# Minibinder variants against UPF0125 protein ERCIPSTX3056_568

The target was the UPF0125 protein ERCIPSTX3056_568 from Enterobacterales.

Target sequence: MSNILVDVVYALPNKQYLYRVELMPDSSVEEAITASGILDLRPDINLQKNKVGIFNQLVNLNDRLHDGDRVEIYRPITARKKSSLNIPK

Starting binder sequence: QNYDLTGVSPLNSRKFHTAMPQIRYYIKFGVPEADIVEFLRAAIGQFKDTPKIRKIFEKTLREVLAQ

Predicted starting complex, target first:
Amino acid sequence: MSNILVDVVYALPNKQYLYRVELMPDSSVEEAITASGILDLRPDINLQKNKVGIFNQLVNLNDRLHDGDRVEIYRPITARKKSSLNIPK
Amino acid sequence: QNYDLTGVSPLNSRKFHTAMPQIRYYIKFGVPEADIVEFLRAAIGQFKDTPKIRKIFEKTLREVLAQ
Repeated sequence: MSNILVDVVYALPNKQYLYRVELMPDSSVEEAITASGILDLRPDINLQKNKVGIFNQLVNLNDRLHDGDRVEIYRPITARKKSSLNIPK
Repeated sequence: QNYDLTGVSPLNSRKFHTAMPQIRYYIKFGVPEADIVEFLRAAIGQFKDTPKIRKIFEKTLREVLAQ
């Protein structure tokens, strides 16, 4: 089996991150996020709080990846209420 | 750069495409359209928050989601 290529995306107001990472077959969602380096750049990401998905389907951090997957780290909806987003002006 | 809405296809903007997973997540969890429109405007950047700009982004978002 050859290595897989996976995208890792994270979108904020005024800043979007898109990384492509090369991983061993059967690598996990969490391994892709770690390999991307995004966690070093964004200490606001907490994998116990931020939901993660593949093509808008929620997944677990230990789920296995396939070639061409896009791992999506979602910005949390504020705890105050679902109708409120914290967007800088 | 072509972030002027008068001549720009939203489907060709890299910032738009990278932001779409977050936008679909917001829709899935019931975030009001006005807040999603503001997120989209901010994510693309370089556009003031005005009623005219909001309506343009509202129309763009609705067209993409209708596909």

Every structure here was predicted, and every verdict on binding was computed from those models rather than measured.

## Round 1: A43W

A43W was predicted to be very harmful relative to the starting design. In the binder's second helix, A43 had made a backbone hydrogen bond to target Q16. With tryptophan the binder shifted, its backbone bonded to that of target P13 instead, and binder K15 and F39 lost touch with target Q16 and A11, respectively. The indole was probably too large for the original arrangement.

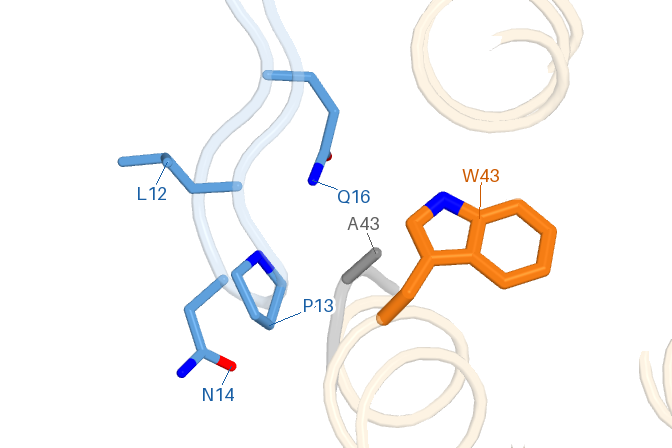
Binder mutation A43W, with the old side chain in gray, the new one in orange, and target L12, P13, N14 and Q16 in blue. Throughout, dashed lines are the polar contacts of just the one model drawn; some don't hold up in repeat predictions, and the text doesn't count them.

## Round 2: E38D

Predicted affinity decreased with E38D. The glutamate, also on helix 2, had rested against target I87, whereas aspartate, a methylene shorter, found no stable partner. The binder moved as well, taking its Y26 away from target R75 and I77, so either the shorter reach or the rearrangement may have been responsible.

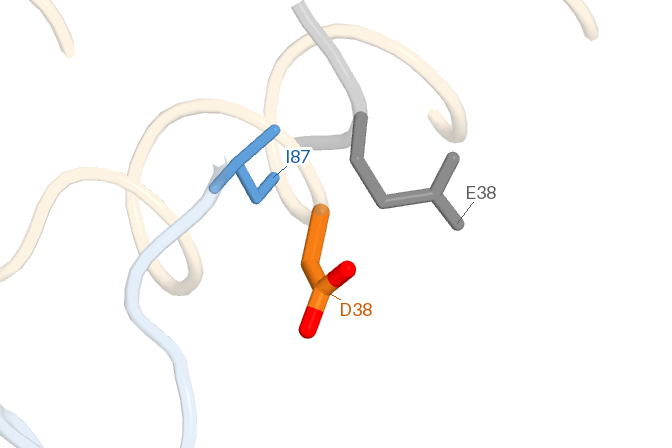
Binder mutation E38D, shown with target I87.

## Round 3: R24T

R24T gave a poorer predicted binder than the start. Both side chains lay against target N56 from helix 1, so the local contact explained little. The pose changed, however, and the hydrogen bonds from binder Y26 to target R75 and between the backbones of binder A42 and target N14 disappeared. New contacts elsewhere apparently did not compensate.

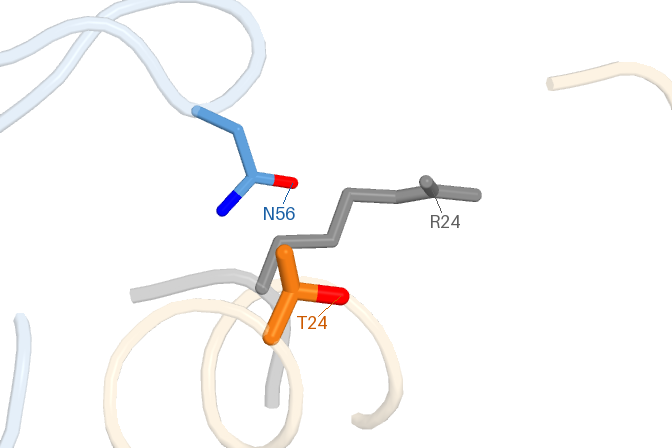
Binder mutation R24T, shown with target N56.

## Round 4: Q22M

Q22M was predicted to be strongly deleterious. From helix 1, the glutamine had lain along target Y74 and R75 and hydrogen-bonded to the R75 backbone. The methionine variant could not be placed reliably on the target. Methionine is similar in size but lacks the amide, which suggested that the hydrogen bond helped anchor the helix.

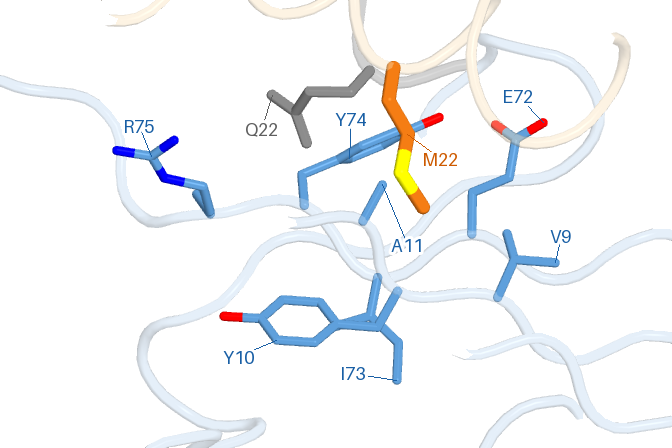
Binder mutation Q22M amid target V9 to A11 and E72 to R75.

## Round 5: P21A

With P21A, predicted affinity was higher than for the start, and this variant became the best design so far. Alanine kept the proline's backbone hydrogen bond to target N56 and its packing against target E72. The binder settled differently, so that its R14 formed a salt bridge with target D7 and touched target L18, though it also approached the like charge of target R20. In exchange, binder Y26 let go of target R75 and I77, and binder K28 lost its hydrogen bond to the target N56 backbone.

Proline lacks the backbone NH needed for regular helical hydrogen bonding, so alanine may have let helix 1 lie more comfortably along the target.

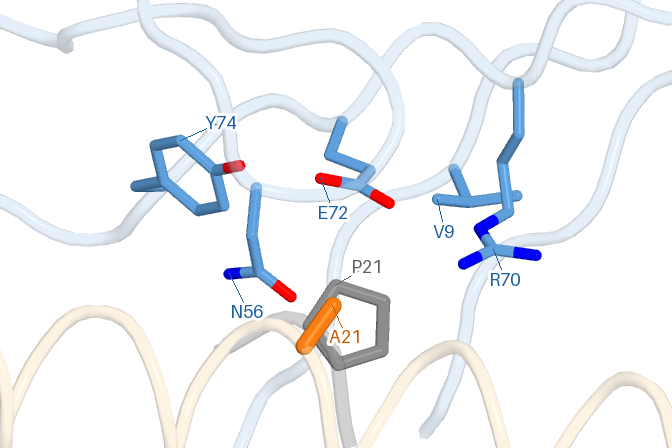
Binder mutation P21A with target V9, N56, R70, E72 and Y74.

## Round 6: F39I

Added to the P21A design, F39I lowered predicted affinity sharply. The phenylalanine on helix 2 had covered target A11, L12 and P13, where a strand runs into a loop. With isoleucine, no convincing complex emerged. Hydrophobicity alone seemed insufficient, perhaps because a shorter, beta-branched side chain could not replace the flat ring.

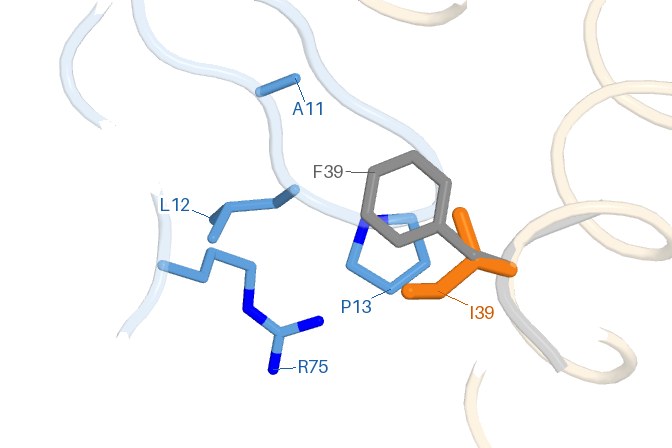
The F39I variant laid onto the earlier design's pose, with target A11, L12, P13 and R75.

## Round 7: T18F

T18F made a much poorer predicted binder. In the best design so far, this helix 1 threonine was nestled among target V9, Y10, A11, Q16 and L18. The phenylalanine variant had no well-defined binding mode, most likely because the helix ran too close to the target's strands to admit a ring.

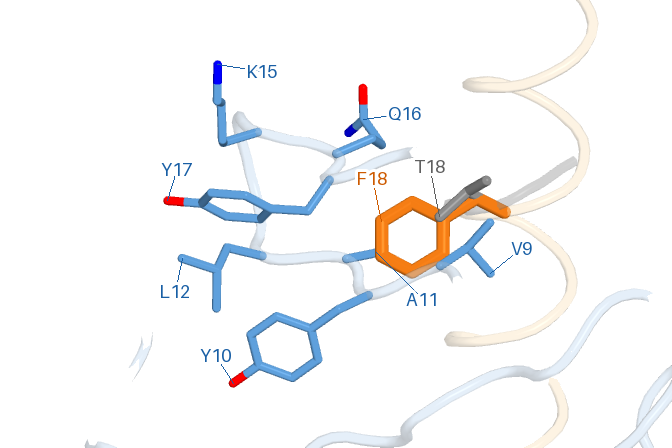
The T18F variant superposed on the earlier design's pose, with target residues including V9, Y10, A11 and Q16.

## Round 8: A42S

The mutation A42S was predicted to be harmful. Serine sat against target P13 just as alanine had, and the contacts offered no explanation. One possibility was that a hydroxyl on this part of helix 2 was costly to desolvate beside the nonpolar proline ring.

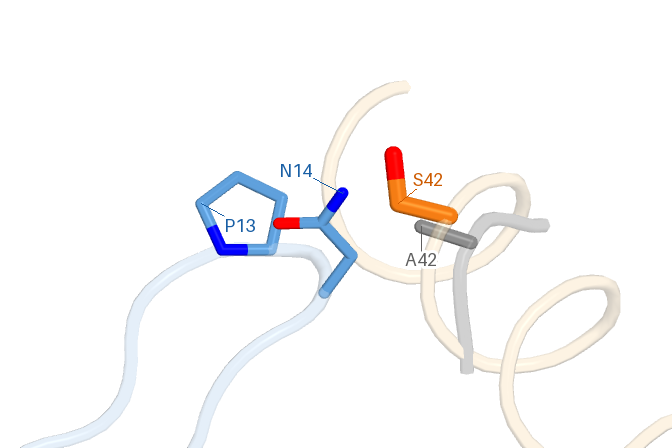
Binder mutation A42S beside target P13 and N14.

## Round 9: F39R

Predicted affinity was far lower with F39R. The phenylalanine's packing on target A11, L12 and P13 gave way to a model too uncertain to interpret. A flexible, charged side chain is a poor match for such a nonpolar patch. Taken with the isoleucine result, this pointed to a need for both the shape and the hydrophobicity of the ring.

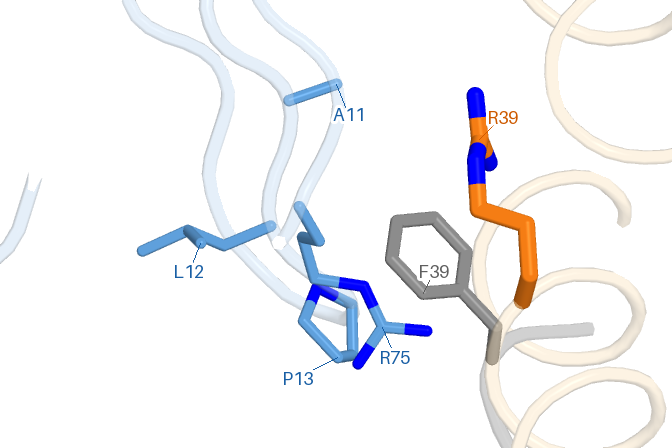
Binder mutation F39R with target A11, L12, P13 and R75.

## Round 10: T18A

T18A was predicted to be beneficial, making T18A+P21A the best design so far. Alanine still touched target V9 and Q16 but gave up the threonine's contacts with target Y10, A11 and L18. Farther along helix 1, binder Y26 came to rest on target R75. Given the result with phenylalanine, space here was probably tight, and a smaller side chain may have seated the helix better despite touching less of the target itself.

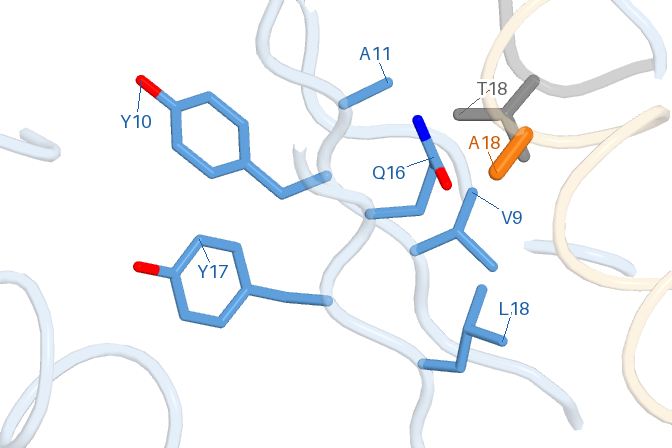
Binder mutation T18A facing target V9 to A11 and Q16 to L18.

## Round 11: V31A

Predicted affinity increased with V31A, and T18A+P21A+V31A was carried forward. This position, in the loop between the binder's first and second helices, contacted target I77 as either valine or alanine. Its neighbors traded places, with binder Y26 gaining contact with target I77 and binder F29 losing it. Trimming the valine may have allowed a better fit around that isoleucine.

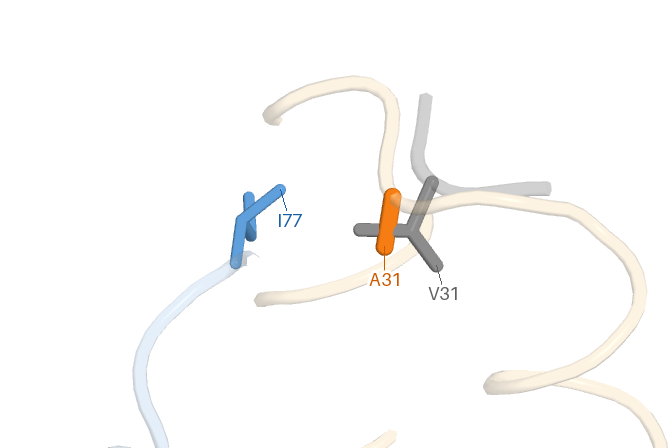
Binder mutation V31A next to target I77.

## Round 12: K15L

K15L was predicted to be neutral and was not kept. The helix 1 lysine had leaned on target Q16, and leucine did the same while also reaching target L18. Neither the positive charge nor the added nonpolar contact seemed to matter much, unless their effects cancelled.

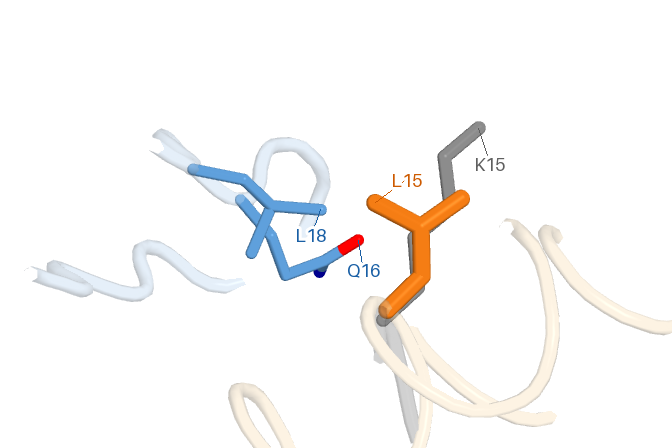
Binder mutation K15L with target Q16 and L18.

## Round 13: A18D

A18D caused a large decrease in predicted affinity. Aspartate retained the contact with target V9, lost that with target Q16 and formed a salt bridge with target R70. Hydrogen bonds also appeared from binder Y26 to target R75 and from binder D35 to target T78, while binder A21 came off target E72.

The new polar contacts made the size of the loss hard to read from the model. Plausibly, confining a carboxylate beside target V9 cost more than the salt bridge returned. This fitted a preference for small, nonpolar residues, with alanine ahead of threonine and both phenylalanine and aspartate faring badly.

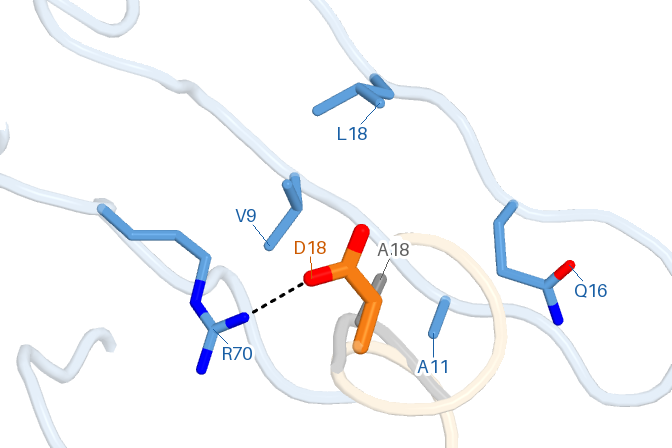
Binder mutation A18D among target V9, A11, Q16, L18 and R70.

## Round 14: F29L

F29L left predicted affinity about the same, so the best design so far stood. Near the end of helix 1, phenylalanine had touched target L58, whereas leucine turned to target I77. Binder Y26 gained a hydrogen bond to target R75 and contact with target P76, and binder P32 reached target I77 as binder Y25 left it. This region appeared to allow alternative packings of similar value.

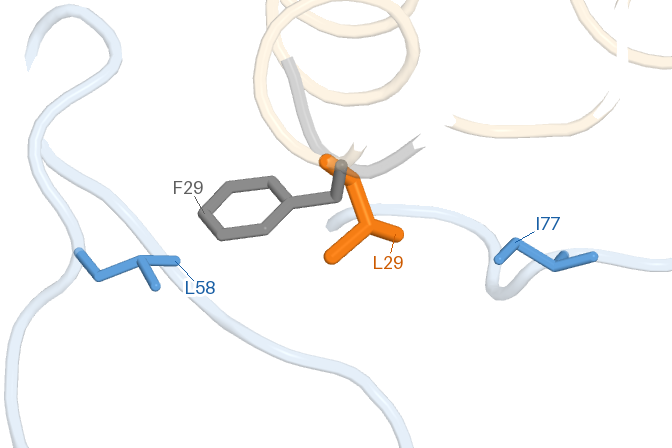
Binder mutation F29L with target L58 and I77.

## Round 15: H17Y

H17Y was predicted to be harmless, but brought no gain and was not retained. The histidine on helix 1 had packed against target R70, while tyrosine only grazed it. That contact therefore probably contributed little.

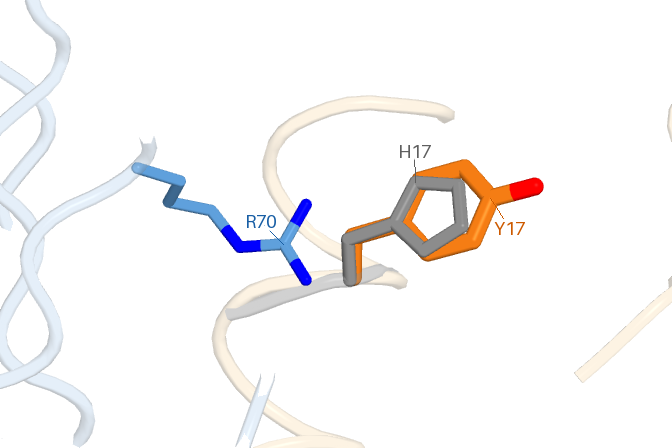
Binder mutation H17Y, shown with target R70.

## Round 16: Y25D

Y25D was predicted to be highly deleterious. The tyrosine on helix 1 had spanned target K51, L58, Y74 and I77, and without it the prediction did not settle on a trustworthy placement. Aspartate was presumably too short and too polar to fill this largely hydrophobic site among the target's loops, even with a lysine nearby.

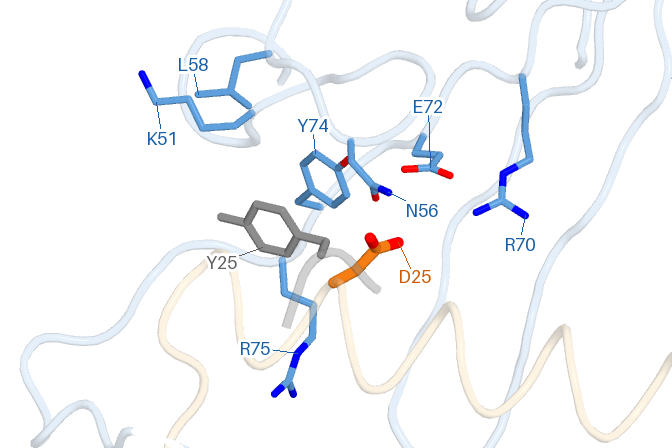
Binder mutation Y25D with target residues including K51, N56, L58 and Y74.

## The best design overall

The best design was T18A+P21A+V31A, a far better predicted binder than the start, with a confidently modelled interface.

Final binder sequence: QNYDLTGVSPLNSRKFHAAMAQIRYYIKFGAPEADIVEFLRAAIGQFKDTPKIRKIFEKTLREVLAQ

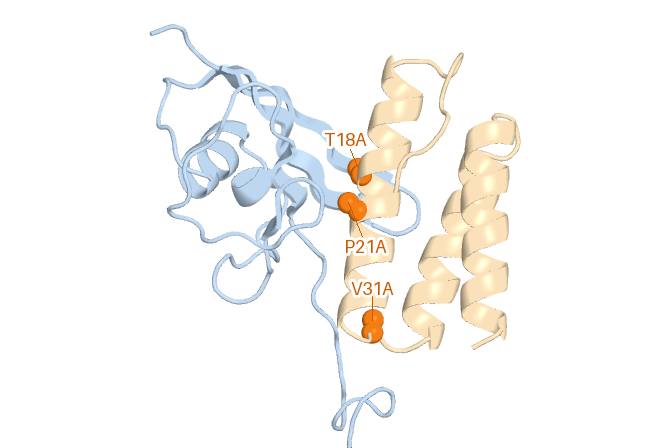
The whole final complex, with the target in pale blue, the binder in pale orange and the side chains changed by T18A+P21A+V31A as orange spheres.

## What this target wants from a binder

The predictions favored an interface carried by binder Q22, Y25 and F39. Position 22 appeared to need a hydrogen-bonding side chain that reached the backbone of target R75. Position 25 suited a large aromatic against target K51, L58, Y74 and I77, although aspartate was the only alternative tried. Position 39 preferred phenylalanine over target A11, L12 and P13, where neither isoleucine nor arginine could stand in.

Around those anchors, the predictions favored small residues. Alanine was the best of those tried at binder position 18 against target V9 and Q16, at 21 against target N56 and E72, and at 31 against target I77. It also did better than serine at binder position 42 and far better than tryptophan at 43. Binder R24 and E38 were preferred to shorter replacements in the starting design, although E38 was not part of the final interface. Binder positions 15, 17 and 29 each tolerated the substitution tested.

The changes to avoid, according to the models, were bulk or negative charge at binder position 18, proline at 21, bulk at 43, and loss of the anchoring amide or rings. Extra contacts were an unreliable guide, since even a new salt bridge accompanied much lower predicted affinity at a site that seemed to want only a methyl group.